The target is a glutathione transferase from Aculeata.

Target sequence: MPLNIHDIRHKIAAFHYEEDEKVKTAKRKAAEETLPFILERLDQQVKENDGYFYDGTLSWADLTFVALLDYLNFMYKSDLIENYENLKLLEKKVLLLPKIKNWIERRPVSEF

Starting nanobody, numbered sequentially along the chain: EVQLVESGGGLVQAGGSLRLSCVASGIILRFRMMAWYRQPPGNERDWVATIYRDDLEYADSVKGRFTVSRDNAKNTLYLQMNSLEPEDTATYYCWDVHLNIWGQGTLVTVSS

The two are predicted to dock like this:
Amino acid sequence: MPLNIHDIRHKIAAFHYEEDEKVKTAKRKAAEETLPFILERLDQQVKENDGYFYDGTLSWADLTFVALLDYLNFMYKSDLIENYENLKLLEKKVLLLPKIKNWIERRPVSEF
Amino acid sequence: EVQLVESGGGLVQAGGSLRLSCVASGIILRFRMMAWYRQPPGNERDWVATIYRDDLEYADSVKGRFTVSRDNAKNTLYLQMNSLEPEDTATYYCWDVHLNIWGQGTLVTVSS
């Protein structure tokens, strides 16, 4: 799994689980300032590798990213990849794979 | 809890039209790949259409007659079915690709 995905997850979780509303708002604002840098880098990486994170071909990194994205969007309460065309194309491509479609169909919802 | 609830089915004469609705709760439809499937009596579920953000795909058998749309304010997915034929008789389901969650289905019967 790309290390940058864990950074995104940590930044979102930091405010999502924060109970003090003033601290939560500050943490969310900090995440909103940092996440675009990370996401833009991931988007460029997919662009540079012919639509995948590594080596121009489908890998574990692609599958893991798409599997976590649904949970990340839920915690973020917004679409993390709305402005990142290469990441959106990657997500679409992965969700349409018959093999991944079967895996998603059998995956328990709460195992992220 | 995530729920998908289909409605709008019924009896219609050949050449007629129906609009099916799928109301979602617990998810934000705009962020997701969603699909319409149908199950003719005594047969397996057949793919009808898929929506991913603004991208729409249709099965050849319904292209030009059926239209998928989404109302983000109501968190509702629609299937507009025109020029209905007896072969369109089926129970229609909406399906959340990400979570592998189906609605209960709504029956459409097209009489000749």

Nothing here was measured in a lab: every structure and every outcome comes from a prediction model.

## Step 1: F31W/N100Y

With F31W/N100Y, the nanobody is expected to be a stronger binder. In CDR1, W31 keeps the phenylalanine's contacts with target S78 and D79 and also reaches N73. In CDR3, Y100 lies against target K101 as well as E105, which the asparagine already touched. The pose shifts, and the larger rings plausibly bury more surface, though neither is tested alone. Both swaps enter the template, the best design so far.

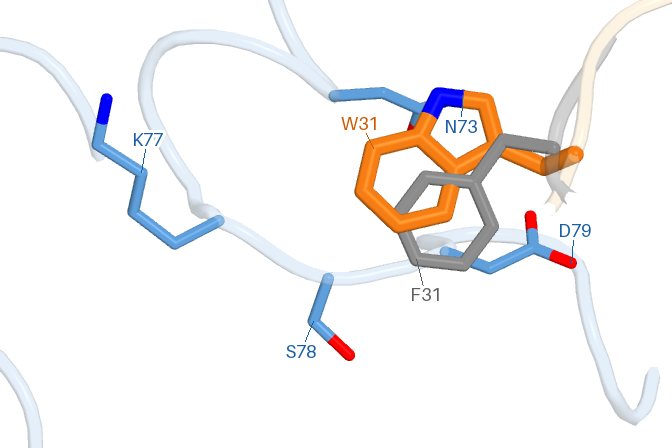
F31W near target N73, K77, S78 and D79, with the old side chain gray, the new one orange and target residues blue. Here and below, any dashes link polar atoms that lie close in one sampled model; some don't hold up in repeat predictions, and the text doesn't count them.

## Step 2: Y52Q/Y100M

Y52Q/Y100M is expected to give a much weaker binder, and the model cannot place it reliably. In the template, CDR2's Y52 hydrogen-bonds to target E91 and the K88 backbone while resting against E91 and K92. Glutamine can hydrogen-bond but has no ring to pack, and methionine removes the ring beside target K101. Either loss could matter.

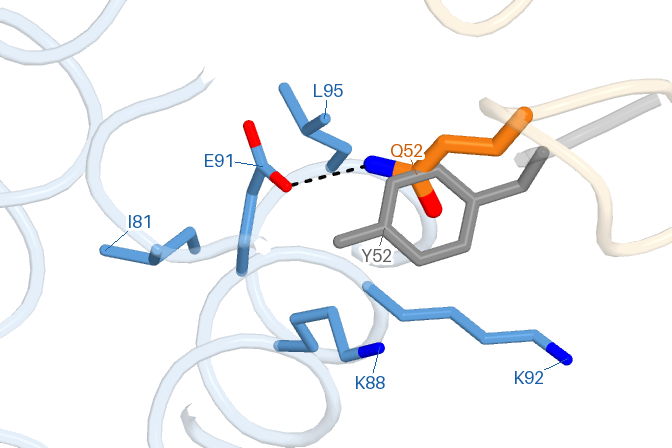
Y52Q with target K88, E91 and K92.

## Step 3: Y52R/Y100V

A much weaker binder is also expected from Y52R/Y100V, again without a dependable pose. Arginine might pair with target E91, but it would bring positive charge close to K88 and K92. Valine is probably too short to span target K101 and E105 as the tyrosine does.

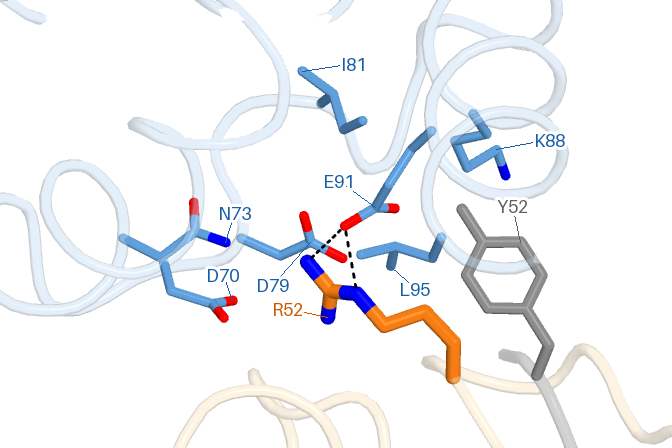
Y52R with target K88, E91 and L95.

## Step 4: W31N/R53N/V97I/Y100T

The combination W31N/R53N/V97I/Y100T is expected to bind far more weakly, and its position on the target is uncertain. The template's R53, in CDR2, forms salt bridges with target D79 and E91, which a short, neutral asparagine cannot do. The aromatics at binder positions 31 and 100 go too, so the mild V97I swap beside target L95 cannot be judged.

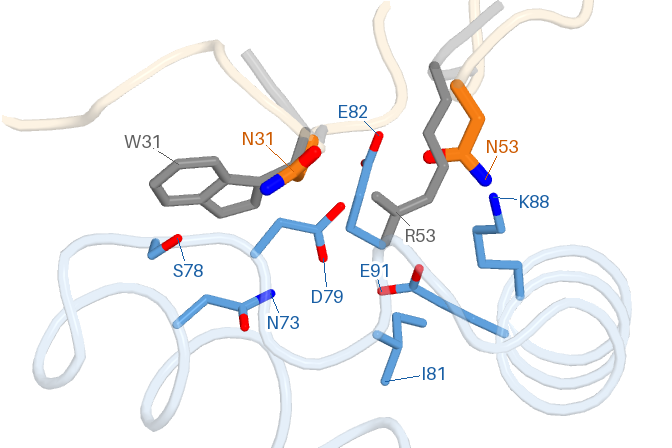
R53N and W31N laid onto the template's pose, near target N73, S78, D79 and E91.

## Step 5: R32Y/D55P

For R32Y/D55P, the expectation is a much weaker binder with no settled pose. Both swaps remove a charge pair: binder R32 with target D70, and binder D55 with target K92. Proline may also distort the CDR2 turn.

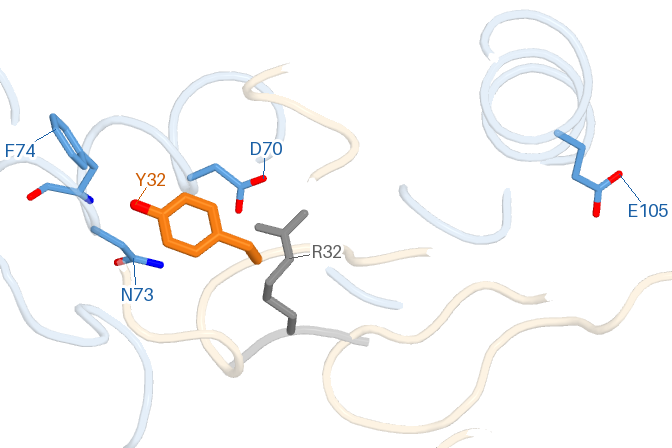
R32Y with target D70, N73 and F74.

## Step 6: L99F/Y100R

L99F/Y100R is expected to make a weaker binder. The leucine only grazes target E105, and the phenylalanine merely brushes D70 instead. Binder R100 hydrogen-bonds to the target's L95 backbone and still meets K101, but loses the tyrosine's contact with E105. Setting arginine against a lysine may cost more than the new bond returns. The template stays as it is.

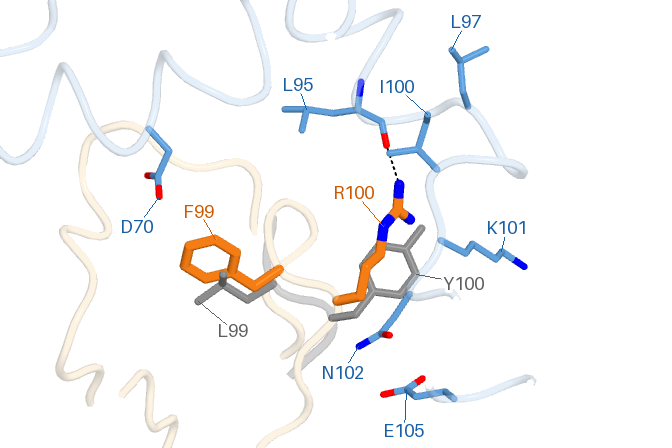
Y100R and L99F with target D70, L95, K101 and E105.

## Step 7: M33L/V97R/L99R/Y100D

From M33L/V97R/L99R/Y100D we expect a stronger binder. In CDR3, R97 keeps the valine's contact with target L95 and adds a hydrogen bond to its backbone. R99 turns a marginal position into a salt bridge with target D70, and D100 pairs with target K101, although it sits near the like-charged E105. In CDR1, L33 stays on target L95 and L96 but gives up the methionine's contact with K92.

The new polar contacts probably outweigh those costs, but the credit belongs to the set. All four swaps join the template.

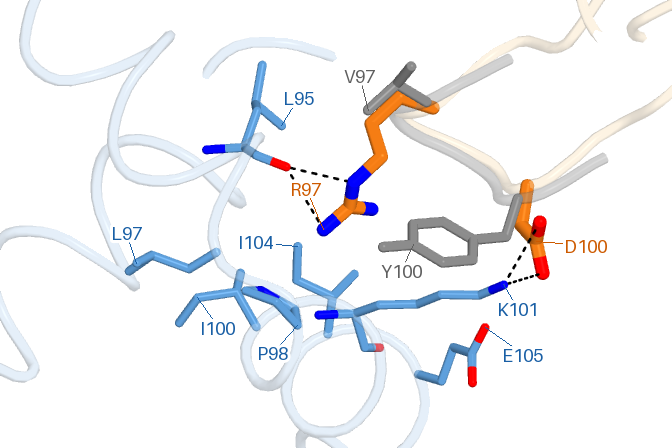
Y100D and V97R with target L95, K101 and E105.

## Step 8: R32H/H98Q

The R32H/H98Q variant is expected to be a much stronger binder. H32 replaces the arginine's salt bridge to target D70 with a hydrogen bond, while Q98 rests on target L95 as the histidine did. The pose shifts, and binder R97 gains a hydrogen bond to the backbone of target L97.

The local contacts hardly explain so large a gain. Perhaps, with binder R99 already on D70, a second arginine there is unnecessary and a smaller residue lets the loops settle. Both swaps are carried forward.

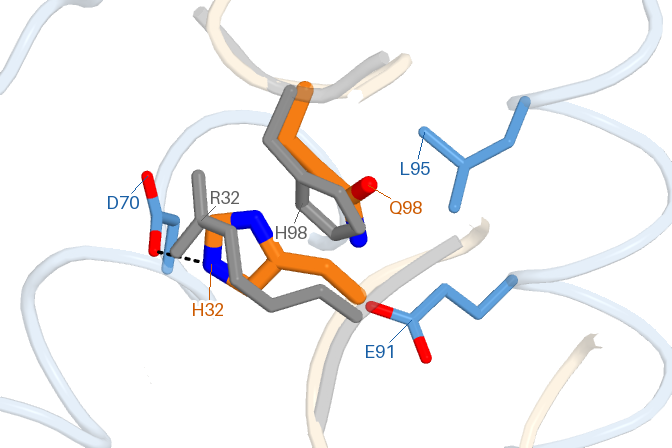
H98Q and R32H with target D70, E91 and L95.

## Step 9: L33F/R99Y

Expected binding is much weaker with L33F/R99Y. F33 touches target L95 and L96 just as leucine did, Y99 offers target D70 a hydrogen bond in place of a salt bridge, and the pose moves. The lost charge pair may be responsible, or the bulkier ring may fit poorly against the leucines.

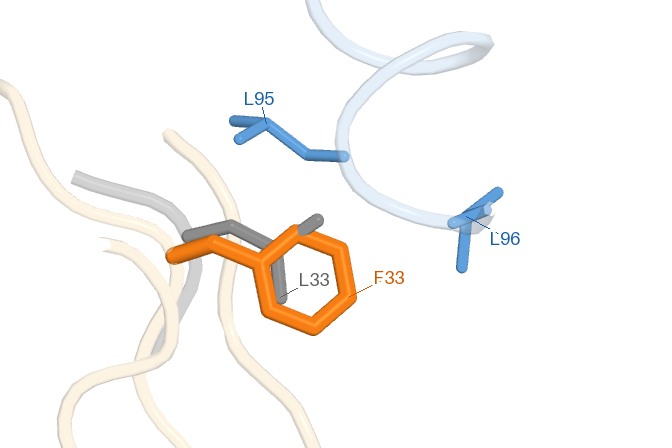
L33F against target L95 and L96.

## Step 10: R30H/L33D/D55R/D100Q

R30H/L33D/D55R/D100Q should be a far weaker binder, by a prediction that finds no convincing pose. Histidine is unlikely to keep binder R30's salt bridge to target E82. D33 would put a charge against the target's leucines, and R55 would face the positive K92. Q100 would remove the like-charge pairing with target E105, but any benefit is hidden.

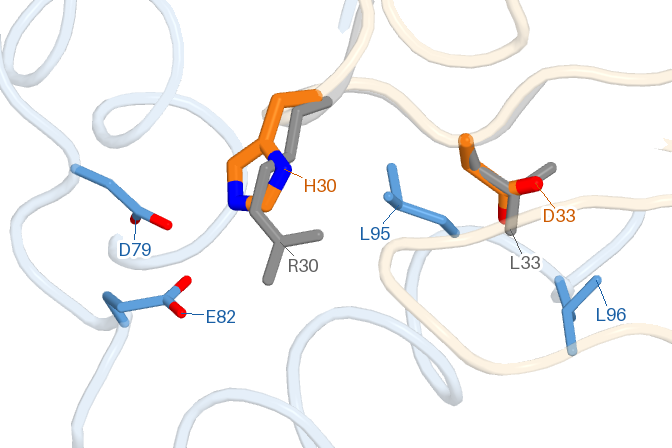
R30H and L33D laid onto the template's pose, near target E82, L95 and L96.

## Step 11: R30V/R97K

With R30V/R97K, a much weaker binder is expected. V30 loses the salt bridge to target E82 and finds no lasting partner. K97 still lies on target L95, but lacks the arginine's backbone hydrogen bonds to L95 and L97 and its contact with I100. Elsewhere, binder Y52 stops packing against target K88, and binder R53 loses its own bridge to E82. The damage thus appears to spread beyond the swapped positions.

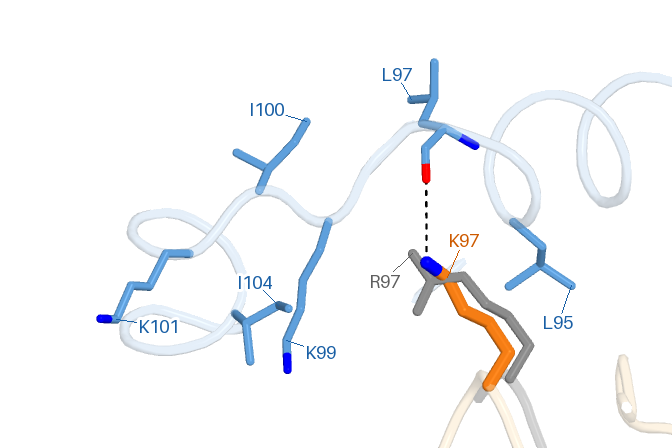
R97K with target L95, L97 and I100.

## Step 12: Y52S/R99I

The pair Y52S/R99I is expected to bind much more weakly and cannot be docked with confidence. Serine keeps a hydroxyl but probably cannot carry it as far as target K88 and E91. Isoleucine has no way to replace the salt bridge to target D70.

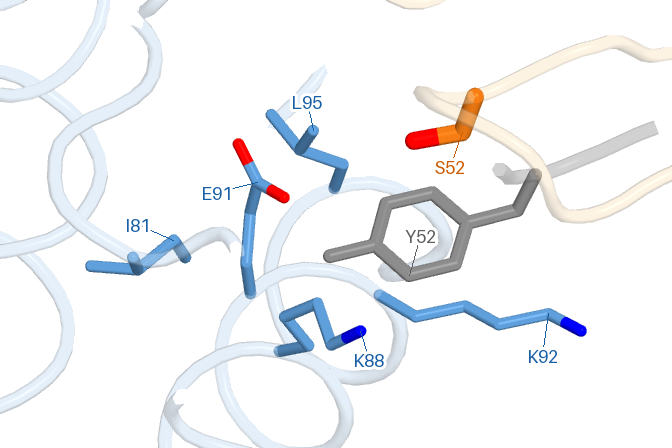
Y52S with target K88, E91 and K92.

## Step 13: R53G/D55E

A far weaker binder is the expectation for R53G/D55E. The template's R53 bridges target D79, E82 and E91 and lies along I81 and K88, whereas glycine holds no stable contact. The pose shifts, yet E55 preserves the salt bridge to target K92. That makes the missing arginine the likelier cause.

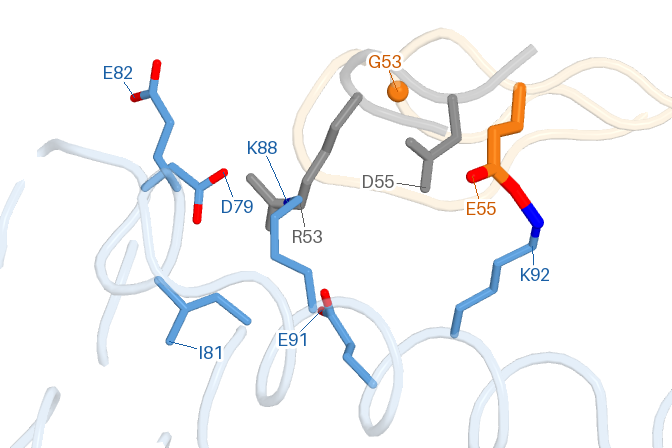
R53G and D55E with target D79, E82, E91 and K92.

## Step 14: Y52N/R97E

Y52N/R97E yields an expected much weaker binder, with no trustworthy pose. Asparagine lacks the tyrosine's reach and flat face at target K88, E91 and K92. Glutamate cannot donate hydrogen bonds as the arginine does, and would probably be unwelcome near the backbone carbonyls of target L95 and L97.

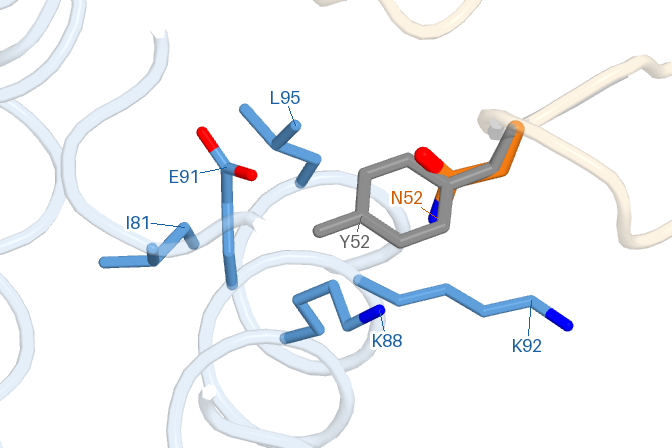
Y52N laid onto the template's pose, near target K88, E91 and K92.

## Step 15: H32N/R53S

After H32N/R53S, the nanobody is expected to bind far more weakly, and its placement is unresolved. Asparagine could in principle keep the histidine's hydrogen bond to target D70. Serine has neither the length nor the charge to span target D79, E82 and E91, so it is the more suspect swap.

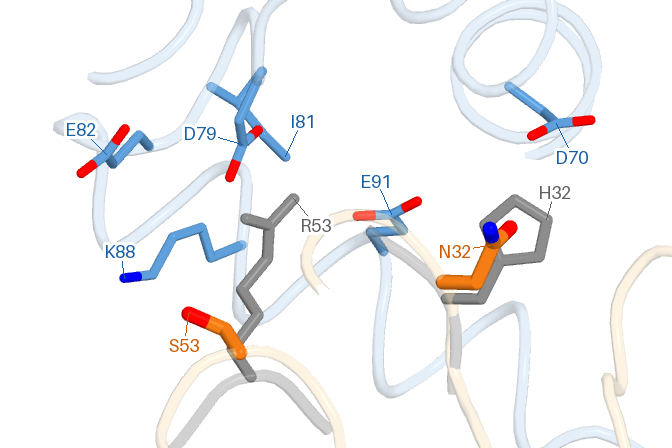
R53S and H32N with target D70, D79, E82 and E91.

## Step 16: W31Y/R97Y

W31Y/R97Y is likewise expected to be a much weaker binder, lacking a reliable pose. The template's W31 covers target N73, K77, S78 and D79, and a smaller ring may cover less. Tyrosine at binder position 97 is unlikely to reproduce both of the arginine's backbone hydrogen bonds.

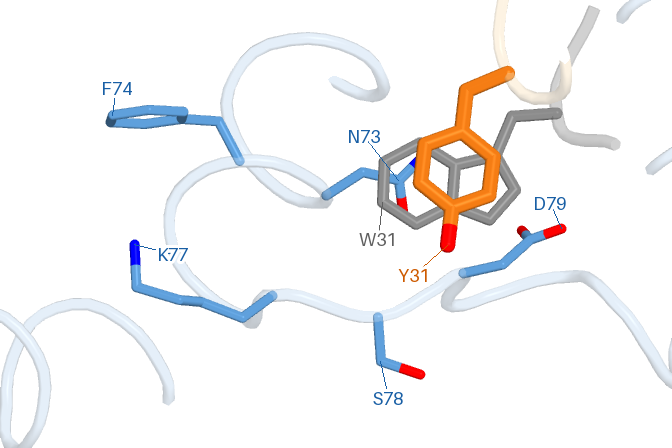
W31Y with target N73, K77, S78 and D79.

## Step 17: D55T/R97K

We expect a much weaker binder from D55T/R97K. T55 touches target K92 but cannot form the salt bridge. K97 keeps its packing and backbone bond at target L95, while losing L97 and I100. The pose shifts and binder Y52 picks up target L95, evidently without compensating. As in step 11, lysine makes only part of the arginine's contacts, though it is never tested alone.

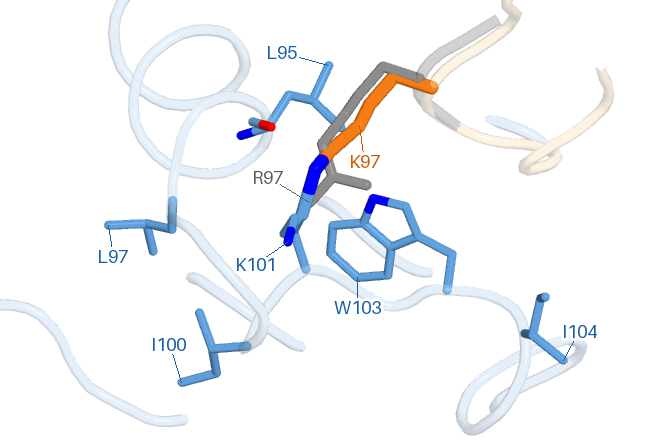
R97K with target L95, L97 and I100.

## What this target wants

The best design overall is the template from step 8, which carries F31W/R32H/M33L/V97R/H98Q/L99R/N100D. It has a confidently modelled interface and is expected to be a much stronger binder than the starting nanobody.

Final sequence: EVQLVESGGGLVQAGGSLRLSCVASGIILRWHLMAWYRQPPGNERDWVATIYRDDLEYADSVKGRFTVSRDNAKNTLYLQMNSLEPEDTATYYCWDRQRDIWGQGTLVTVSS

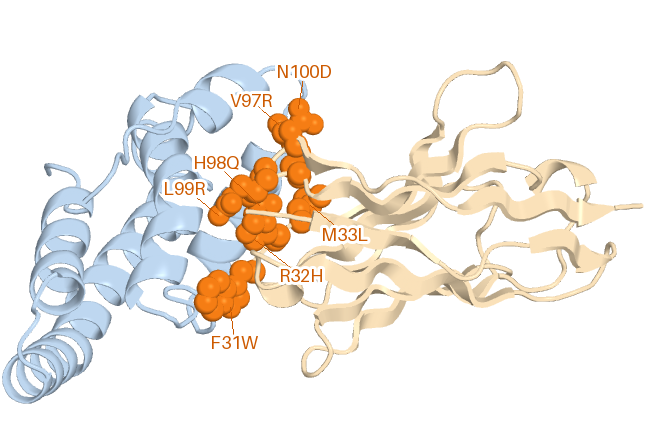
The final complex, with the target pale blue, the binder pale orange and side chains that differ from the start as orange spheres.

The predictions favor long, positive side chains facing the target's acids: binder R53 among D79, E82 and E91, R30 at E82, and R99 at D70, where binder H32 adds a hydrogen bond. Target K92 suits an acid at binder position 55.

They also favor a broad ring, binder W31, over target N73 and K77 to D79, and binder Y52 to combine packing and hydrogen bonds at K88, E91 and K92. Around target L95, binder L33 and Q98 supply packing, while R97 both packs and bonds to the backbone. Binder D100 is less well supported, since it ends up near target E105 without its earlier bridge to K101.

The predictions argue against shortening binder R53, replacing Y52 or R97, removing the salt bridges at binder positions 30, 55 and 99, or putting charge at position 33 against the target's leucines. Since every step combines swaps, these preferences are inferred from recurring patterns and modelled contacts.